Designing a minibinder against a HicB-like antitoxin

The target was the HicB-like antitoxin of toxin-antitoxin system domain-containing protein from the Microgenomates group.

Target sequence: MDTRVHSYRVIIEKESQKKGFVYVAYAPTLGISDFGKTIDEAVKNIEKAIKLFLETLIELKKPIPDPDSDEYFVTTSKVKILSSAV

Starting binder: DEQGKIIIKLLGEAVDLGAYKVANMTPKAAKYILQDLNQLIDLIDEFIRQLRAKLKEEDISEEEEKDAKDFIKQAKEFKKQAKELIKEVKAKS

Computed backbone of the complex, before any changes:
């Protein structure tokens, strides 16, 4: 018996620290975050956090948020603007 | 009951995860961790509400009553811990 996988979008950003970098993972639909030293670690960590949250809602007999669409595209726009030097 | 034990376990794991996130917090993650902790408090409050409703049932057994009161006590402790973590995040950010 196949159970449908609930898909939630995860956005990962590389963030500067005092020494080195960390990857911050965020699931906007759920409002859940986590982080890791690698992208794979951040994904693994947020997946565990998402599962814990959803299982708690299910046990409380509360509805879980609707899954996100699989079709999703993200890019970065770089624009030049006039600014004062500081 | 067994469902209450499962919920307590899940809430305890969520508090532990929250504590880990606060200890390893980044500047960008602070607002997301606050959101996570507030959601956890809402879940704890819902669990307490359900337990209090159970305590008002006329046919509740003595064992069920004791369990519900114990679960409320544990849930209130988790809520206290989550509130302390929120204070820590605000102090760090």
């Amino acid at each position: 018996m196949d159970t449908r996988v609930h898909s939630y979008r995860v956005i990962i950003e590389k963030e500067s620290q005092k020494k080195g970098f960390v990857y911050v993972a965020y699931a906007p639909t759920l409002g859940i975050s986590d982080f890791g030293k690698t992208i794979d670690e951040a994904v693994k960590n947020i997946e565990k956090a998402i599962k814990l949250f959803l299982e708690t809602l299910i046990e409380l007999k509360k509805p879980i948020p609707d899954p996100d669409s699989d079709e999703y595209f993200v890019t970065t726009s770089k624009v030049k603007i006039l600014s004062s030097a500081v | 009951d067994e469902q209450g034990k499962i919920i307590i376990k899940l809430l305890g794991e969520a508090v532990d995860l929250g504590a880990y996130k606060v200890a390893n917090m980044t500047p960008k993650a602070a607002k997301y961790i606050l959101q996570d902790l507030n959601q956890l408090i809402d879940l704890i409050d819902e669990f307490i509400r359900q337990l209090r409703a159970k305590l008002k049932e006329e046919d509740i057994s003595e064992e069920e009553e004791k369990d519900a009161k114990d679960f409320i006590k544990q849930a209130k402790e988790f809520k206290k811990q989550a509130k302390e973590l929120i204070k820590e995040v605000k102090a760090k950010s």

Every structure and binding outcome here came from prediction, not measurement.

The first variant, I7R/T26Y/Y32W/I33L, underperformed the starting design in silico. W32 added contact with target V24, but R7 put a positive charge near target K61, and Y26 gave up a hydrogen bond to target E15. These costs may have outweighed the extra packing.

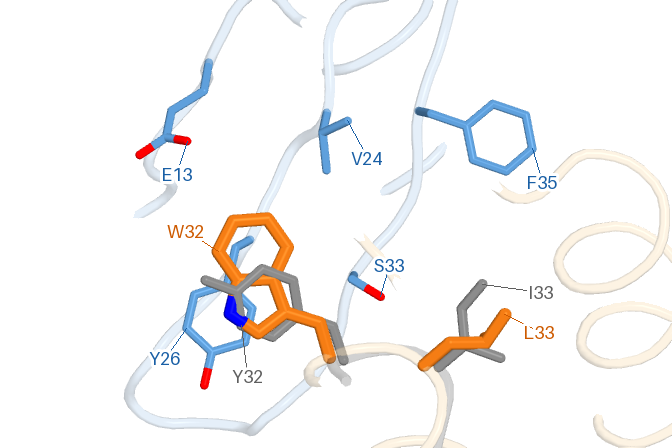
Y32W and I33L near target V24, Y26, S33 and F35, with old side chains gray, new ones orange and target residues blue. Here and below, any dashes link polar atoms that lie close in one sampled model; the text counts only contacts that most of the models share.

Y20Q/K28V/A29K/E46L left predicted affinity about the same. Valine at 28 could not keep lysine's salt bridge to target E13, while K29 reached target F35 and L46 reached target L60. Gains and losses apparently balanced, and the starting design remained the current lead.

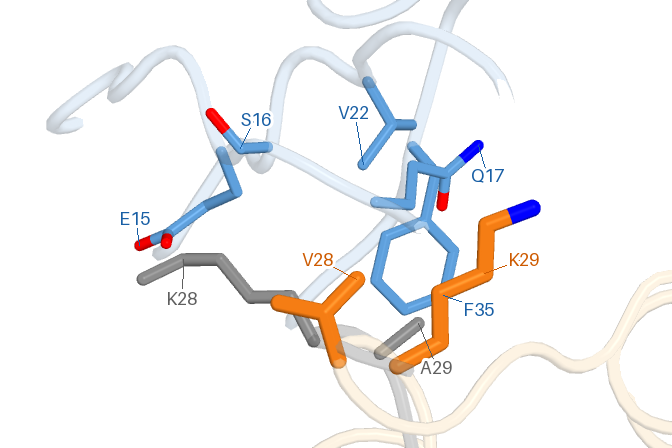
K28V and A29K near target E15, Q17 and F35, with the old binder laid onto the new pose.

With L10G/A29P/D36W/Q39K, the modelled interaction got far weaker, and no reliable pose emerged. In the current lead, L10 lay against target L52, E55 and E59, and D36 hydrogen-bonded to target S33. Besides replacing these residues, the variant put glycine and proline into helices, which both tend to destabilize.

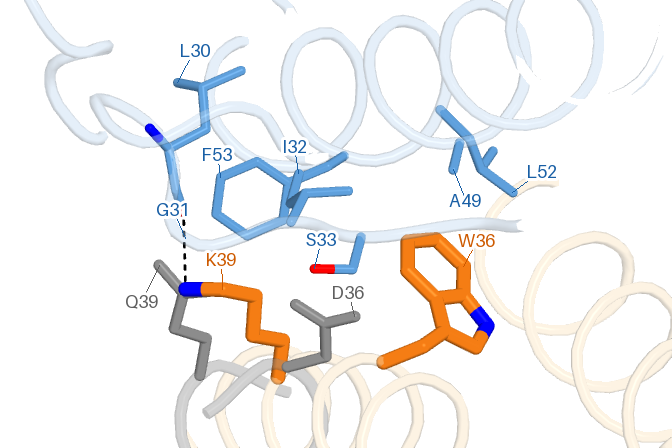
Q39K and D36W near target L30, S33 and F53.

K21A/Q39E/L43K/F47M was far inferior by the score and could not be placed with confidence. L43 had sat among target F53, T56, L57 and L60, a largely nonpolar patch where burying a lysine would probably be costly.

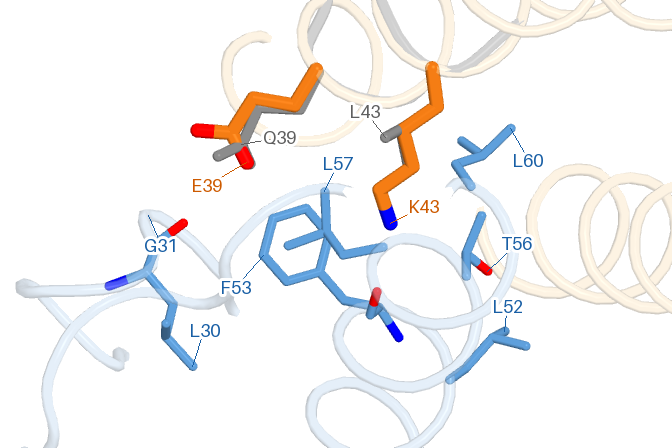
L43K and Q39E near target L30, F53, L57 and L60, with the variant laid onto the earlier pose.

Predicted affinity was much lower for L10E/L11I/A29M/Y32P. E10 hydrogen-bonded to target T56 but brought its negative charge close to target E55 and E59. P32 lost the tyrosine's packing against target Y26 and may have distorted the binder's second helix.

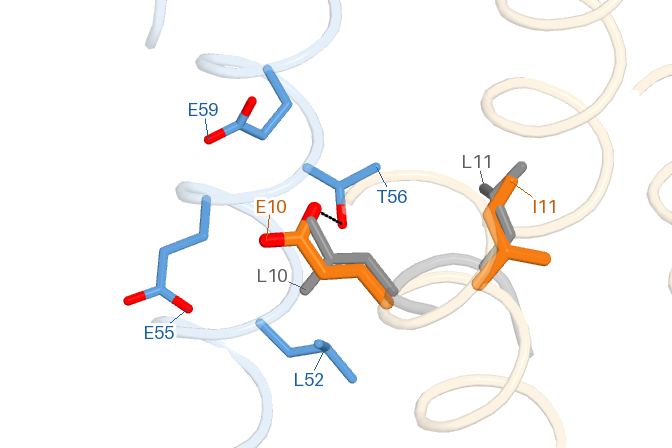
L10E and L11I near target L52, E55, T56 and E59.

I6G/L10R/P27Y/Q39Y underperformed badly in silico. R10 formed a salt bridge with target E55, but G6 lost contact with target E59, and Y39 lost the hydrogen bond to the backbone of target L30. One complementary charge was not enough to carry this combination.

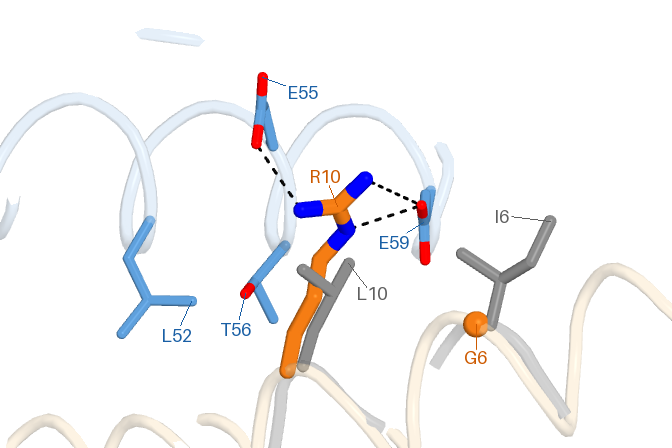
L10R and I6G near target E55, T56 and E59.

L10V/L17I/Y32D/E46D made the modelled interaction much weaker, leaving no trustworthy pose to inspect. Valine and isoleucine suit helices less well than leucine, and aspartate was probably a poor substitute for the ring that had rested against target Y26.

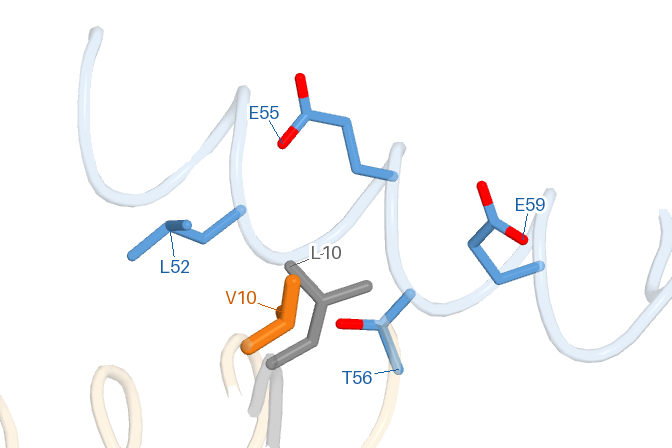
L10V near target L52, E55, T56 and E59.

A14L/T26S/D36Q/L43M outperformed the starting design in silico. In the first helix, the larger L14 reached target T56 as well as L52. In the second, Q36 kept a hydrogen bond to target S33 and added packing against target I32. S26 still bonded to target E15, and M43 covered the same patch as leucine. Fuller packing plausibly helped, though no mutation was tested alone. All four were carried forward in the current lead.

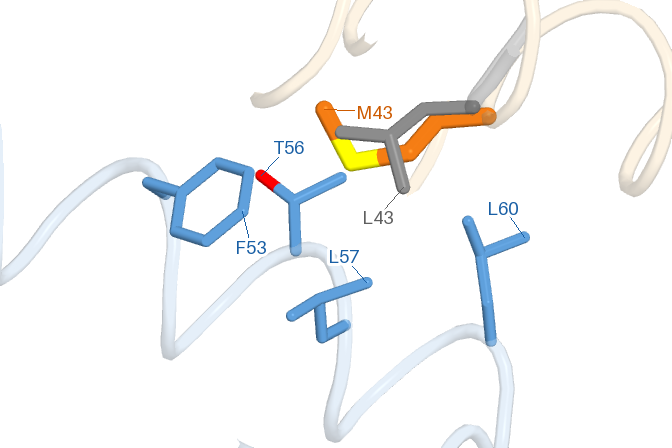
L43M among target F53, T56, L57 and L60.

Against this new lead, L17F/K21R/K28G/M43A had far lower predicted affinity. A43 was too short to fill the patch around target F53 and L57. R21 gained a salt bridge to target D34 but lost lysine's hydrogen bond to the backbone of target S33, and G28 hardly reached target E15.

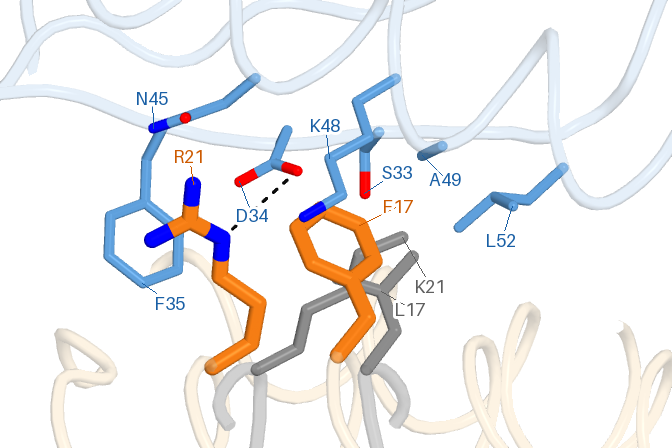
K21R and L17F near target S33, D34, F35 and A49.

Q3L/E13K/K28N/Q39N was inferior by the score. N28 gained hydrogen bonds to target E15, but those from binder positions 3 and 39 to the target backbone at E59 and L30 disappeared. Leucine has no side-chain donor, and asparagine was presumably too short.

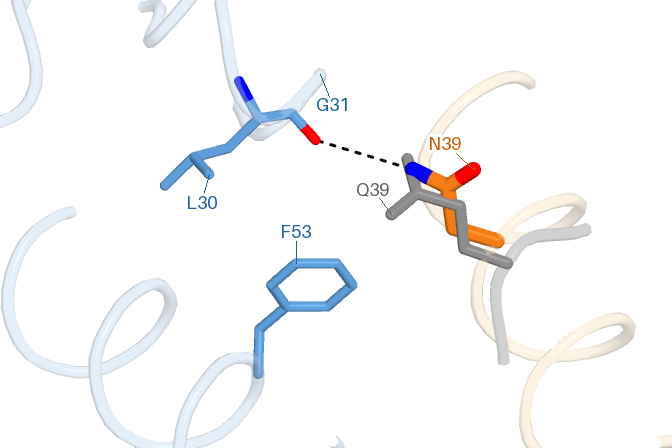
Q39N near target L30, G31 and F53.

For A29Q/Y32R/Q39M/F47L, predicted affinity was higher. Q29 extended to target V24 and F35, a nonpolar strand surface that alanine had left uncovered. R32, M39 and L47 kept contact with target Y26, F53 and L60, respectively, while binder L11 and I33 settled against target T56 and F35. The added packing may have more than repaid the lost hydrogen bond to target L30. This variant became the current lead.

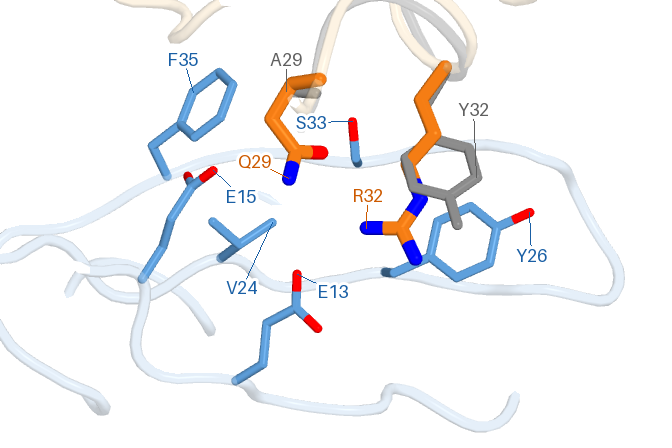
Y32R and A29Q near target V24, Y26, S33 and F35.

The modelled interaction weakened sharply with L14S/M25W/S26Y/Q29I. Small, polar S14 no longer reached target T56, Y26 lost the hydrogen bond to target E15, and binder Q36 lost one to target S33. I29 kept glutamine's packing partners, so the damage may have arisen elsewhere.

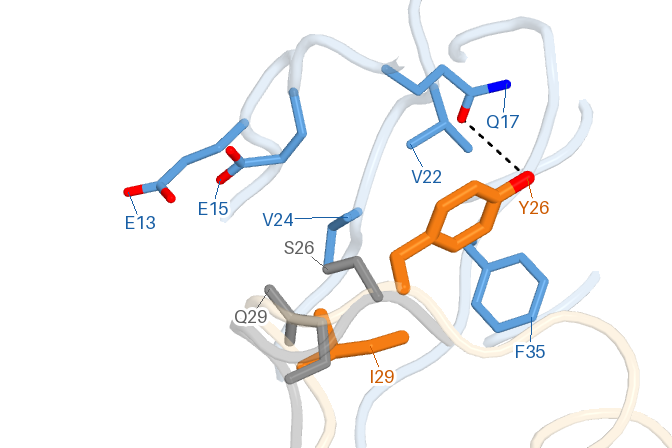
Q29I and S26Y near target E15, Q17, V22, V24 and F35.

I7V/L11P/R32K/M43Q greatly underperformed in silico, and its binding geometry was uncertain. Proline probably disrupted the first helix where L11 had met target T56, and glutamine put a polar amide at the position that had faced target F53 and L57.

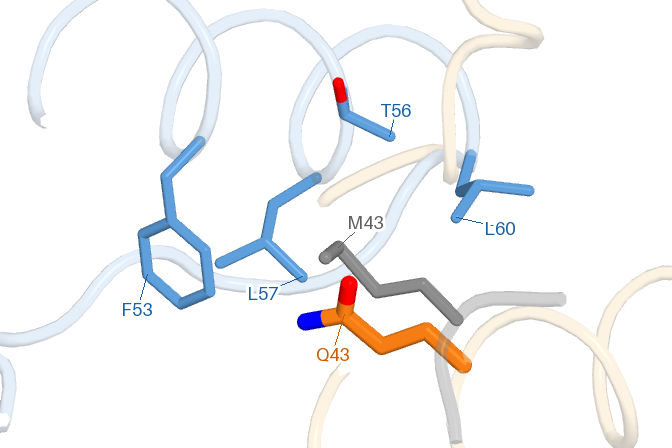
M43Q near target F53, T56, L57 and L60, with the variant laid onto the earlier pose.

By the score, Q3I/I7T/L17V/M25L was far inferior. I3 could not hydrogen-bond to target E59, T7 met target T56 instead of E59 and L60, and V17 withdrew from target A49. The first helix appeared to loosen along its length, despite new salt bridges from the second.

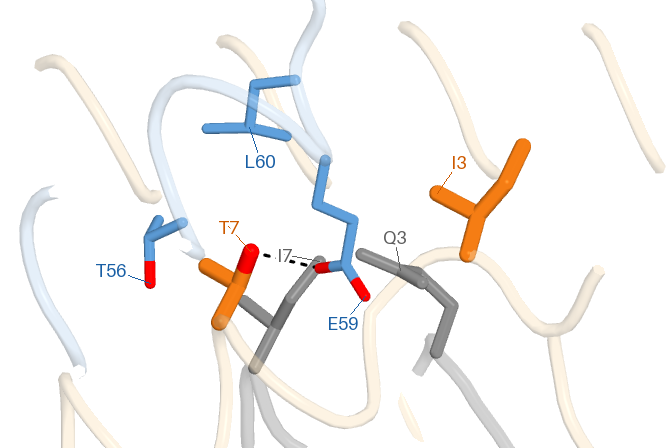
I7T and Q3I near target T56, E59 and L60, with the old binder laid onto the new pose.

Q3W/K21Q/N24G/M43A gave much lower predicted affinity. W3 and Q21 made no lasting contact where their predecessors had bonded to the target backbone, and A43 only grazed target L60. The binder shifted, and its I7 came away from target E59 and L60.

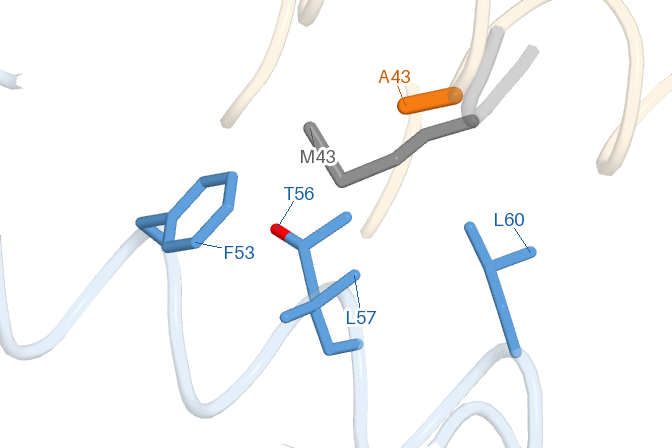
M43A near target F53, T56, L57 and L60.

With L10N/L17H/R32Y/E46Y, the modelled interaction got weaker. N10 and H17 formed hydrogen bonds to target T56 and D34, but binder L11 and L14 both lost their packing against target T56. The polar contacts seemed a poor exchange for nonpolar ones.

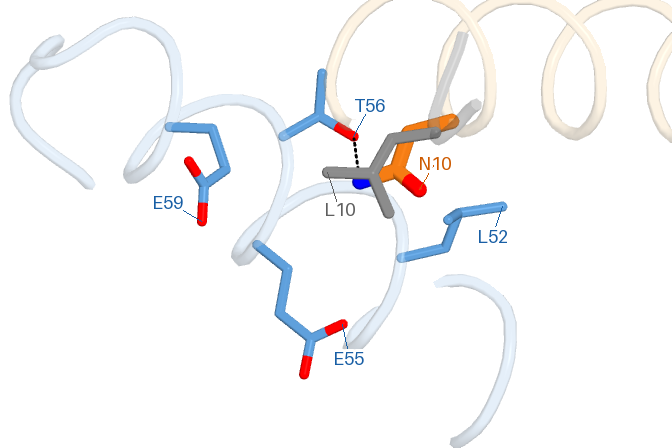
L10N near target L52, E55, T56 and E59.

L14I/Y20R/S26Y/M43L was roughly level with the current lead in silico and was not kept. L43 matched methionine's contacts. I14 lost target T56 and R20 sat near the like charge of target K48, perhaps offset by a new salt bridge from binder K21 to target D34. The hydrogen bond from position 26 to target E15 was evidently dispensable here.

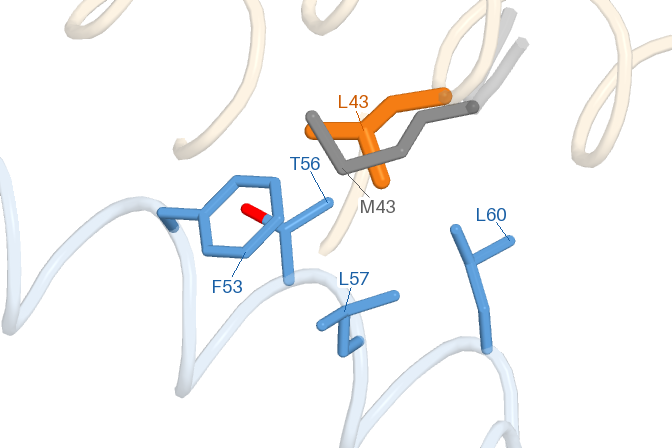
M43L among target F53, T56, L57 and L60.

Predicted affinity fell steeply for Q3L/Y20F/R32Q/L47Q. Q3 had bonded to target E59, and R32 and L47 had rested against target Y26 and L60. Without a dependable pose, contacts could not show which replacement mattered.

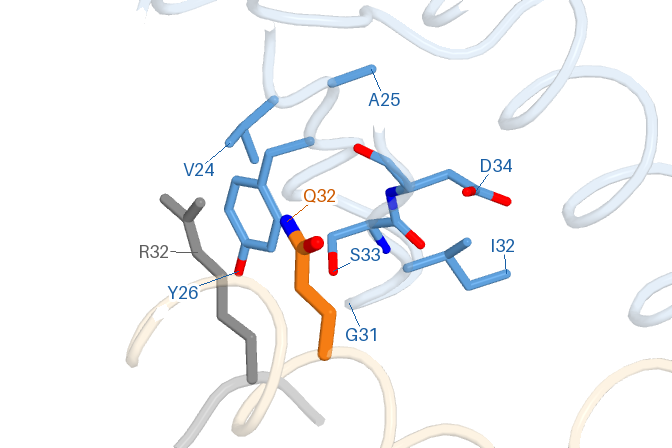
R32Q near target V24, Y26 and S33, with the variant laid onto the earlier pose.

The best design overall combined A14L/T26S/D36Q/L43M with A29Q/Y32R/Q39M/F47L. It was far superior to the start by the score, and its interface was predicted with confidence.

Final binder: DEQGKIIIKLLGELVDLGAYKVANMSPKQAKRILQQLNMLIDMIDELIRQLRAKLKEEDISEEEEKDAKDFIKQAKEFKKQAKELIKEVKAKS

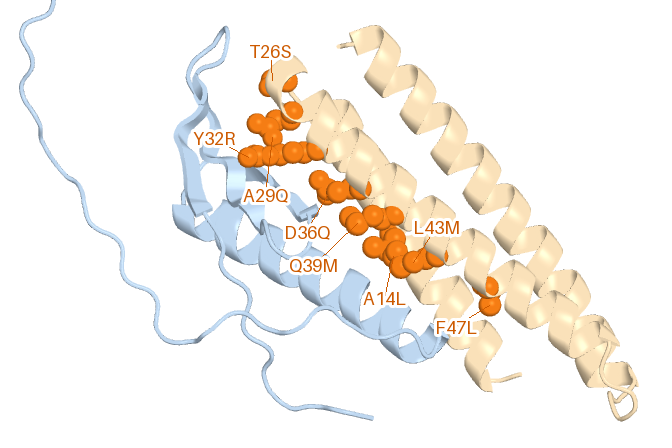
The final complex, with the target pale blue, the binder pale orange and side chains that differ from the start as orange spheres.

Because mutations always came in groups, the preferences of single positions remain inferences. Against the target's helix, the predictions favored a continuous nonpolar face: I7 and leucines at 10, 11, 14 and 17 in the binder's first helix, with M39, L47 and either methionine or leucine at 43 in the second. Against the target's strands, they favored long side chains that combine packing with a polar tip, namely binder K21, Q29, R32 and Q36. The best design also kept hydrogen bonds to the target backbone, from binder K21 and Q36 to target S33, and from binder Q3 and Q50 to target E59 and L60.

The predictions disfavored variants with a small, polar or charged residue at 43, glycine or proline introduced into a helix, or any tested replacement of binder Q3, I7, L10, L17 or K21. New salt bridges and hydrogen bonds generally did not make up for lost packing against the target's helix.